Engineer: The target is DUF2190 family protein from a Chloroflexota bacterium.
Target sequence: MAALSGQKTVTTAGTAEALGSVNVQGPLMVKALTTNTGLAYIGNDGAGDVASTNGLPLLAGDVVVFDWVGNLASIMVDVAVDGEGVAWIVLDL
Starting antibody Fv, heavy chain (HC) then light chain (LC), each numbered sequentially: VH: EVQLVQSGGGLVKPGGSLRLSCAASGITLSDIATSWVRQAPGKGLEWVSVIYAGGNTYYADSVKGRFTISRDNSKNTLYLQMNSLRAEDTAVYYCARPPDDPDFLLALAYWGQGTLVTVSS VL: DIQMTQSPSSLSASVGDRVTITCRASQSVYILLNWYQQKPGKAPKLLIYAASNLQSGVPSRFSGSGSETEFTLTISSLHPDDFATYYCQQNLDKSPWTFGQGTKVEIK

The two are predicted to dock like this:
């Protein structure tokens, strides 16, 4: 059974975007892309209010694990540098 | 075909310096993370350093402050500058990198042939 | 740092045997555990990535399983080409990426 994974880039720094639209219904790992030069920011606020002041900052290669995610749209991503982002993978324990 | 061709090893006295090179073909080093891994004679593998595509660098504690990883994108070549060398740095040094897939998985799919560095009085 | 401990350190086996090698992490690495094969005088070769995914070109007799802190590499039926040293390696965080101490598989 292949793991579900993907990548999300944020077009404009300071304008948070949803991680995606996939139904996960399980645990999720998110990693700041190794191509990033600046910080990525991540939060699980579906309202889209993740910013440099209220999101979890991730250096390139840093990971965060969410114990449960229903849909990727509930996770918001922002970046310090235009076009940078994160990767995600569904954990199938 | 992807190839990682290494050079620059040799014999050096303790306290000396050496620069290792790893020239890539069939892949672009600036697109993904690239690592150095070493193996002392008769011993296991030890991760040494990585340079990420975005330029961030990370080091094993055993080499911090003495080794510097770098990349020359115009030559598609990875370097390891090794200063203040010690006898325990004696090893075969490999460059290695993940596949071109830009995702999450940084497993080391491609390896250079290895370069012996001997640090001895 | 996350320490990786393999068992056994070495084993002797005959062609056709089922071989199992275990790798234990000092803390959870989730599924970010890779397996490598190395023959004397050669660079390591990636076998399994992300705990259970077979690398392209690797024979299907190799399989990986496990998650969190306990992982297993299995060779379902040992071939002459499989006598080598095997390493697990975690790459969960940006650094460091640590290897197990290795398991040498020898002909009986």
């Amino acid at each position: 059974m292949a793991a579900l994974s993907g990548q999300k880039t944020v077009t404009t720094a300071g304008t948070a975007e949803a991680l995606g639209s996939v139904n996960v219904q399980g645990p999720l790992m998110v990693k700041a892309l190794t191509t990033n030069t600046g910080l990525a920011y991540i939060g699980n606020d579906g309202a889209g209010d993740v910013a440099s002041t209220n999101g979890l900052p991730l250096l390139a290669g840093d990971v965060v694990v969410f114990d449960w995610v229903g849909n990727l749209a509930s996770i918001m991503v922002d970046v310090a540098v235009d076009g940078e982002g994160v990767a995600w993978i569904v954990l199938d324990l | 075909e992807v190839q990682l061709v290494q050079s620059g090893g040799g014999l050096v006295k303790p306290g000396g310096s050496l620069r290792l090179s790893c020239a890539a073909s069939g892949i672009t080093l600036s697109d993904i993370a690239t690592s150095w891994v070493r193996q002392a004679p008769g011993k296991g593998l030890e991760w040494v350093s990585v340079i990420y595509a975005g330029g961030n660098t990370y080091y094993a504690d055993s080499v911090k402050g003495r080794f510097t990883i770098s990349r020359d994108n115009s030559k598609n070549t990875l370097y390891l500058q090794m200063n203040s060398l010690r006898a325990e740095d004696t090893a075969v040094y490999y460059c290695a990198r993940p596949p071109d897939d830009p995702d999450f998985l940084l497993a080391l799919a491609y390896w250079g042939q290895g370069t012996l560095v001997t640090v001895s009085s | 740092d996350i320490q990786m401990t393999q068992s056994p350190s070495s084993l002797s086996a005959s062609v056709g045997d089922r071989v199992t090698i275990t790798c234990r992490a000092s803390q959870s690495v989730y599924i970010l555990l890779n397996w490598y094969q190395q023959k004397p005088g050669k660079a390591p070769k990636l076998l399994i990535y992300a705990a259970s995914n077979l690398q392209s070109g690797v024979p299907s007799r190799f399989s990986g399983s496990g998650s969190e802190t306990e992982f297993t590499l299995t060779i379902s039926s040992l071939h002459p080409d499989d006598f080598a040293t095997y390493y697990c390696q975690q790459n969960l965080d940006k650094s460091p990426w640590t290897f197990g101490q290795g398991t040498k598989v020898e002909i009986k």
Structures and rankings alike are computed; they reflect how good each interface is predicted to be, and no experiment backs them. The first mutation is LC Lys94Ile, in CDR-L3. How does it compare with the starting design, our first baseline?

Analyst: It ranks far worse, so the baseline stays. LC Lys94 packs against the target's Leu59 and Gly61, shares a backbone-to-backbone hydrogen bond with Gly61, and forms a salt bridge with the target's Asp62. With Ile94 the model no longer settles on a trustworthy placement, so there are no new contacts to read. A likely reason is charge: isoleucine is greasy enough to pack but cannot pair with an acidic residue.

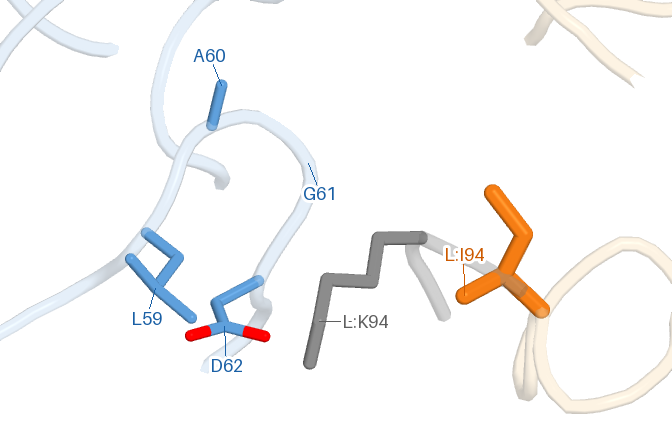
LC Lys94Ile beside target residues Leu59, Ala60, Gly61 and Asp62, with the old side chain in gray, the new one in orange and the target in blue; the variant is laid onto the earlier design's pose. These views use one predicted model apiece and draw its polar contacts as dashes; only those that persist from model to model count as bonds in the text.

Engineer: Next, HC Leu106Arg, in CDR-H3, on the same baseline. What happens?

Analyst: Predicted affinity is much lower, and the mutation is not kept. HC Leu106 rests on the target's Thr34, a small nonpolar contact. The arginine version yields no dependable pose, so what Arg106 would touch is unknown. My inference is that a long, charged side chain is a poor replacement for a compact, greasy one here.

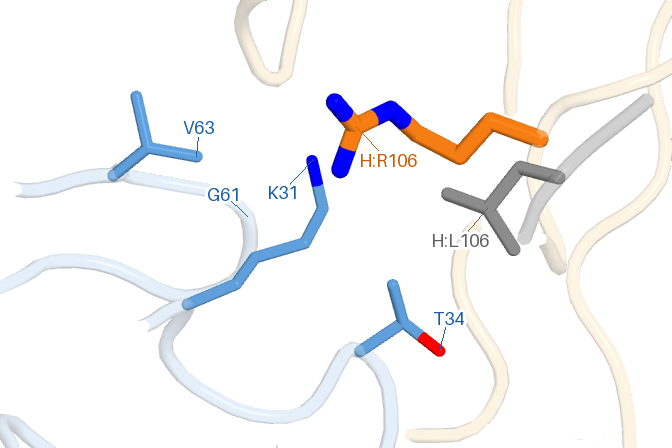
HC Leu106Arg near target residues Lys31, Thr34, Gly61 and Val63, with the variant laid onto the earlier design's pose.

Engineer: Now LC Tyr30Thr, in CDR-L1. Does the smaller side chain do the same job?

Analyst: This design is inferior by the score, plainly though not drastically, and the baseline holds. LC Tyr30 packs across the target's Met29, Val65 and Leu91. Thr30 still reaches Met29 but loses Val65 and Leu91. Size probably explains it: threonine is too small to cover the nonpolar surface that the tyrosine ring covers.

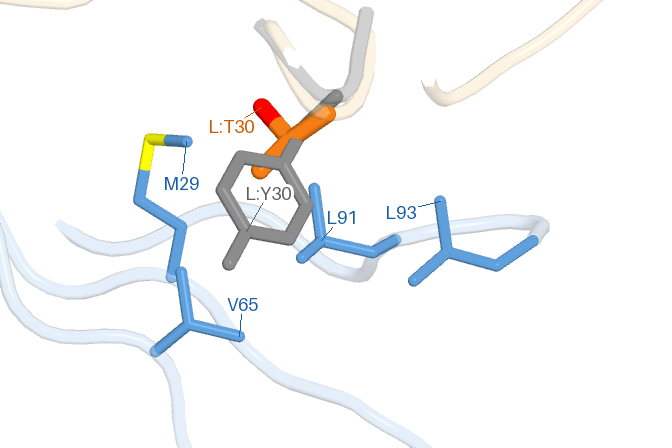
LC Tyr30Thr near target residues Met29, Val65, Leu91 and Leu93.

Engineer: Then a pair, HC Gly54Asn + LC Lys94Gly, in CDR-H2 and CDR-L3. How does it rank?

Analyst: The pair is predicted to destabilize the complex severely, and it is dropped. In the baseline, HC Gly54 makes a backbone-to-backbone hydrogen bond with the target's Thr34, while LC Lys94 has the packing and salt bridge already described. Neither replacement is placed with any confidence. Glycine has no side chain with which to meet Asp62, which may well matter, but the two mutations came together and the damage can't be divided between them.

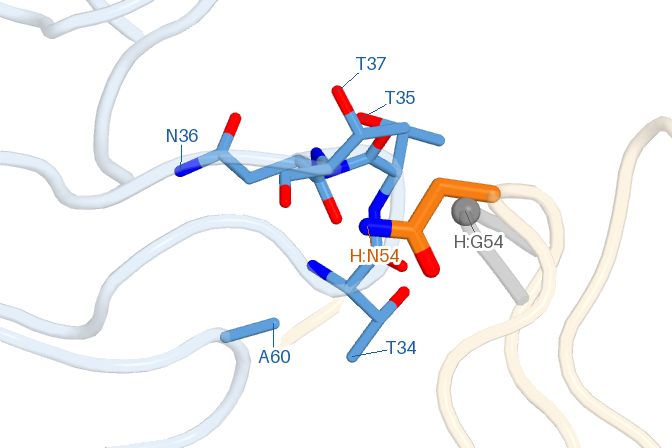
HC Gly54Asn near target residues Thr34, Thr35, Asn36, Thr37 and Ala60, with the variant laid onto the earlier design's pose.

Engineer: Back to that light-chain position with LC Lys94Arg. What does it do?

Analyst: It is superior by the score and becomes the new baseline. Arg94 keeps everything Lys94 had: packing on the target's Leu59 and Gly61, the backbone hydrogen bond with Gly61, and the salt bridge with Asp62. It also packs against Asp62 itself. Arginine is as positive as lysine but has a larger, flatter charged end, which plausibly gives it more to offer an acidic neighbour.

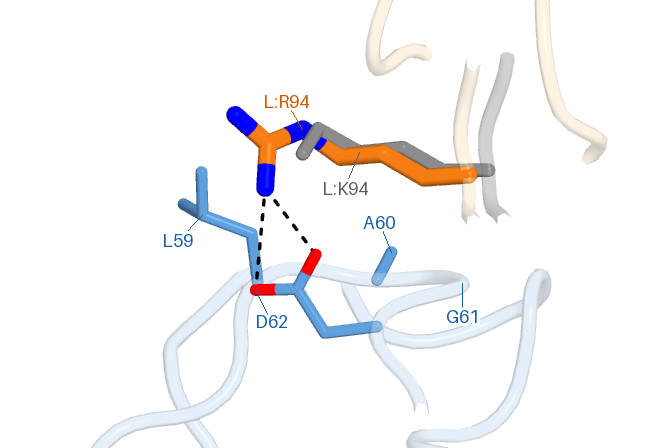
LC Lys94Arg beside target residues Leu59, Ala60, Gly61 and Asp62.

Engineer: With LC Arg94 in place, try HC Ala33Pro + HC Leu105Phe, in CDR-H1 and CDR-H3. Where does that land?

Analyst: The double mutation ranks better, so both changes carry forward. HC Ala33 has no lasting contact with the target, whereas Pro33 packs on Thr34. HC Leu105 only grazes the target's Met1, whereas Phe105 packs on Ile89. There is a cost elsewhere, as HC Asp103 loses a hydrogen bond to Thr34. Extra nonpolar contact probably outweighs that loss, but this result alone doesn't say which mutation matters more.

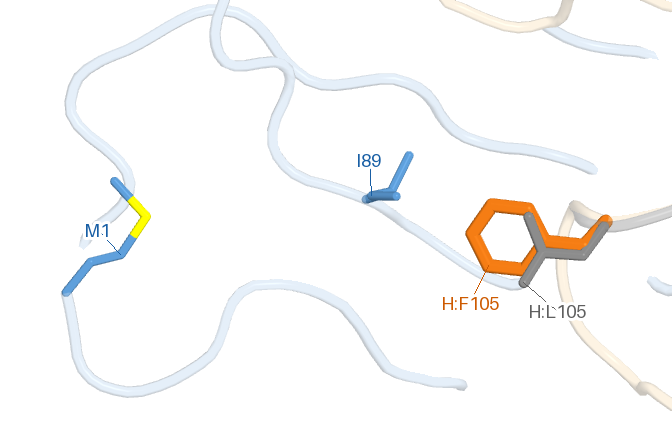
HC Leu105Phe near target residues Met1 and Ile89.

Engineer: On this new baseline, LC Arg94Asn keeps a polar side chain but removes the charge. What is the effect?

Analyst: Predicted affinity is far lower, and Arg94 stays. Arg94 packs on the target's Leu59, Gly61 and Asp62 and holds the salt bridge to Asp62. Asn94 still packs on Gly61 and makes a hydrogen bond to Asp62, but the salt bridge and the contact with Leu59 are gone. The likely lesson is that, next to this acid, a neutral hydrogen bond from a shorter side chain doesn't replace a full positive charge.

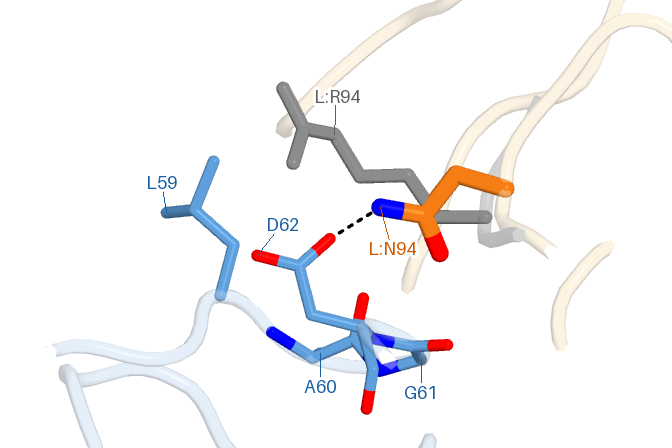
LC Arg94Asn beside target residues Leu59, Ala60, Gly61 and Asp62.

Engineer: Now a triple: HC Ala53Pro + HC Phe104Tyr + LC Ile31Lys, in CDR-H2, CDR-H3 and CDR-L1. How does it do?

Analyst: This design ranks far worse and is set aside. In the baseline, HC Ala53 packs on the target's Thr35, LC Ile31 packs on Leu91, and HC Phe104 lies against a broad patch: Met29, Val30, Lys31, Ala87, Trp88 and Ile89. None of the replacements gets a reliable placement. Putting a lysine charge where isoleucine meets leucine looks unfavourable, but nothing here separates the three mutations.

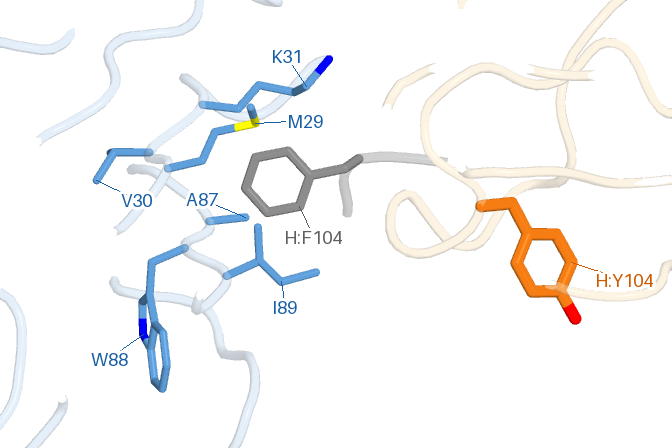
HC Phe104Tyr near target residues Met29, Val30, Lys31, Ala87, Trp88 and Ile89, with the variant laid onto the earlier design's pose.

Engineer: HC Pro33Ala reverses half of the earlier double mutation. What does it show?

Analyst: It ranks level with the baseline, which keeps Pro33. Going back to alanine gives up the packing on Thr34, while HC Asn56 gains a hydrogen bond to the backbone of the target's Asn36, which may compensate. Since the design holds its rank without Pro33, most of the earlier gain probably came from Leu105Phe.

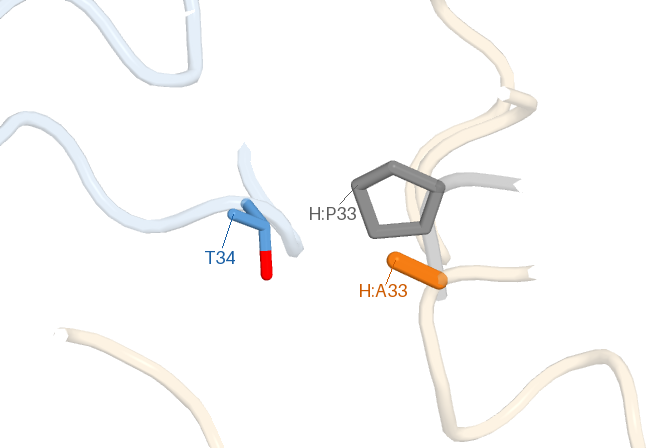
HC Pro33Ala near target residue Thr34.

Engineer: Then HC Phe104His, a single change in CDR-H3. How does it compare?

Analyst: It is predicted to destabilize the complex strongly, so Phe104 remains. Phe104 covers that broad patch from Met29 to Lys31 and from Ala87 to Ile89, and His104 keeps no steady contact with any of it. LC Leu92 does gain a hydrogen bond from its backbone to the target's Lys31, but the design still falls far behind. Histidine is aromatic too, so its polarity is the likelier problem on a largely nonpolar surface.

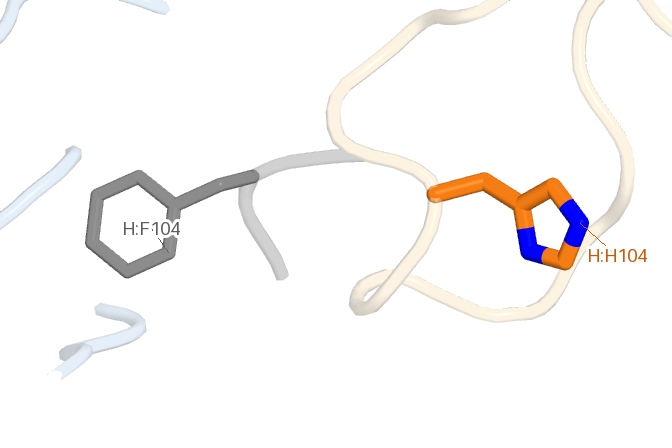
HC Phe104His, with the old binder laid onto the new pose; no target residue is close enough to be drawn.

Engineer: Another triple: HC Tyr52His + LC Tyr30Thr + LC Arg94Gly. What is the outcome?

Analyst: By the score it is far inferior, and the baseline is unchanged. HC Tyr52, in CDR-H2, packs on the target's Thr34 and Ala60; LC Tyr30 packs on Met29, Val65 and Leu91; LC Arg94 holds Asp62. No trustworthy pose comes back for the replacements. Tyr30Thr was already unfavourable alone, and losing the charge at 94 fits the earlier pattern, but the share due to Tyr52His can't be told.

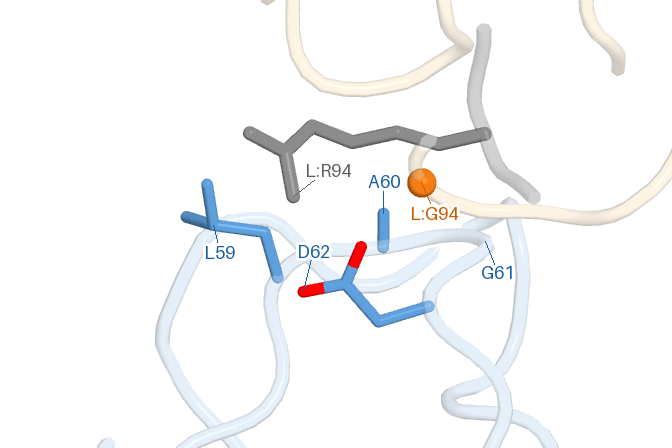
LC Arg94Gly beside target residues Leu59, Ala60, Gly61 and Asp62, with the variant laid onto the earlier design's pose.

Engineer: Next, HC Leu29Phe + HC Gly54Ser + LC Leu32Met, in CDR-H1, CDR-H2 and CDR-L1. Does this combination shift anything?

Analyst: Yes, predicted affinity is higher, and all three mutations join the baseline. The contacts hardly explain why. HC position 29 has no steady target contact before or after. HC position 54 stays at the fringe of the target's Asn36 and Thr37 either way. LC Met32 packs on the target's Met29 just as Leu32 did. The credit stays with the group.

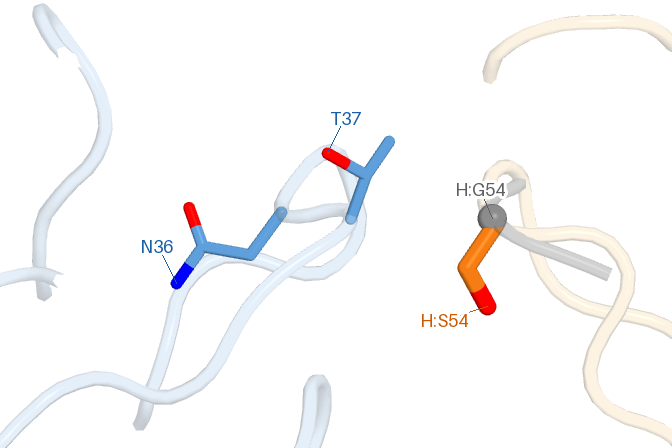
HC Gly54Ser near target residues Asn36 and Thr37.

Engineer: On the updated baseline, HC Phe104Leu swaps the ring for a branched aliphatic chain. What changes?

Analyst: Very little: the two designs are about equal by the score, and Phe104 is retained. Leu104 packs on the same target residues as Phe104 does, namely Met29, Lys31, Ala87, Trp88 and Ile89, and the backbone of LC Leu92 gains a hydrogen bond to Lys31. It seems that this patch needs a sizeable nonpolar side chain, not necessarily an aromatic one.

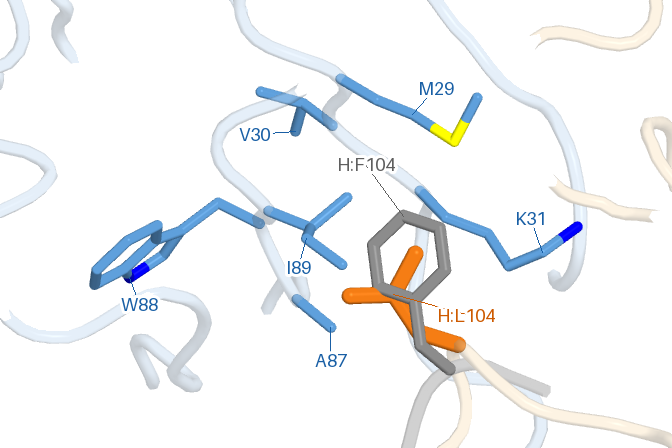
HC Phe104Leu near target residues Met29, Val30, Lys31, Ala87, Trp88 and Ile89.

Engineer: And HC Leu108Phe, further along CDR-H3?

Analyst: No real difference in predicted affinity, so the baseline stands. Neither Leu108 nor Phe108 has a steady contact with the target. HC Phe105 does lose its packing on Ile89, yet the rank holds, which suggests that this one contact is not indispensable.

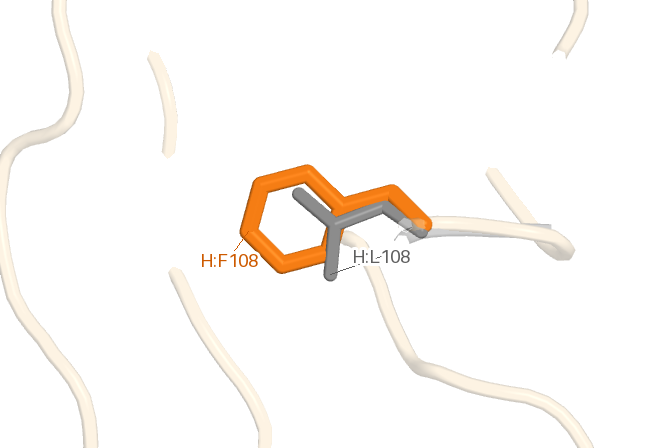
HC Leu108Phe, with no target residue close enough to be drawn.

Engineer: What about HC Phe104Leu + HC Ala109Leu?

Analyst: This pair also ranks on a par with the baseline and is not adopted. Leu104 again keeps Phe104's contacts, and the backbone hydrogen bond from LC Leu92 to Lys31 appears again. Position 109 has no steady target contact with either residue, so the larger side chain there has no visible effect on the interface.

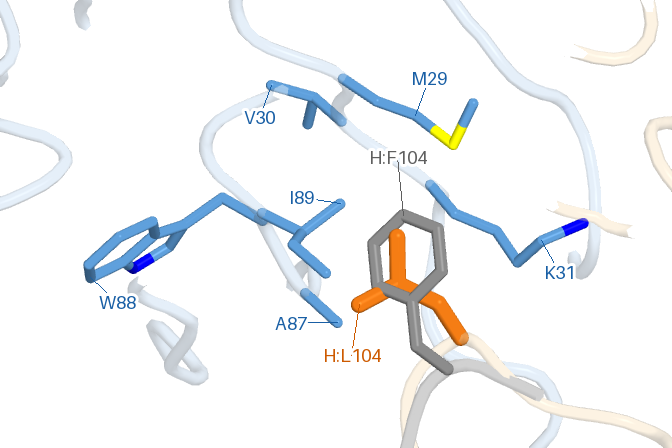
HC Phe104Leu, from the pair with HC Ala109Leu, near target residues Met29, Val30, Lys31, Ala87, Trp88 and Ile89.

Engineer: Which design is best overall, then?

Analyst: The baseline set by HC Leu29Phe + HC Gly54Ser + LC Leu32Met, which also carries LC Arg94, HC Pro33 and HC Phe105. It ranks far better than the starting design, with a confidently predicted interface.
Final design, HC then LC: VH: EVQLVQSGGGLVKPGGSLRLSCAASGITFSDIPTSWVRQAPGKGLEWVSVIYASGNTYYADSVKGRFTISRDNSKNTLYLQMNSLRAEDTAVYYCARPPDDPDFFLALAYWGQGTLVTVSS VL: DIQMTQSPSSLSASVGDRVTITCRASQSVYIMLNWYQQKPGKAPKLLIYAASNLQSGVPSRFSGSGSETEFTLTISSLHPDDFATYYCQQNLDRSPWTFGQGTKVEIK

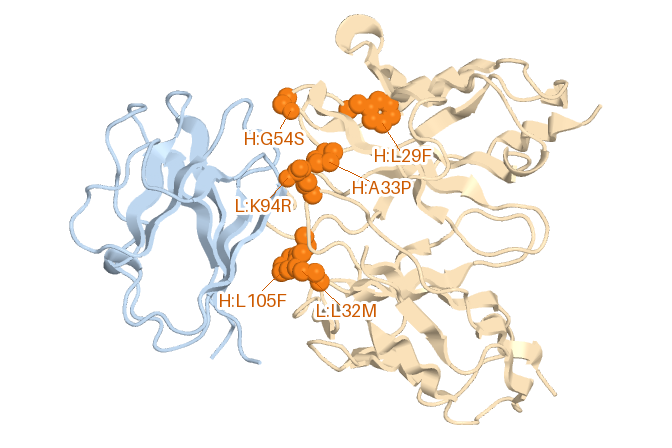
The whole final complex, with the target in pale blue, the binder in pale orange and the side chains that differ from the start as orange spheres.

Engineer: So what does this target want from a binder?

Analyst: The predictions favor a positive charge facing the target's Asp62, set among nonpolar contacts. At LC 94, arginine ranks above lysine, while isoleucine and asparagine each fall far behind on their own. Glycine appeared only in failing combinations, so the case against it is weaker.

At HC 104, the predictions favor a sizeable nonpolar side chain against Met29, Lys31, Ala87, Trp88 and Ile89. Phenylalanine and leucine rank alike, and histidine is best avoided. Tyrosine was only modelled alongside other mutations, so it remains an open question.

LC Tyr30 is worth keeping for its reach over Met29, Val65 and Leu91, since threonine is too small to match it. At HC 106, a compact nonpolar residue such as leucine suits Thr34, and arginine is disfavored. At HC 105, phenylalanine probably helps, though the rank can survive losing its contact with Ile89. Proline at HC 33 appears optional.

Some positions stay uncertain. HC Tyr52, HC Ala53 and LC Ile31 all touch the target, but their replacements were tried only in groups, so keeping them is the cautious choice. The gain from HC Phe29, HC Ser54 and LC Met32 belongs to the set, without a clear cause. Broadly, the predictions favor matching the acid with charge and the greasy patch with greasy side chains, and they caution against putting polar or charged groups where nonpolar packing does the work.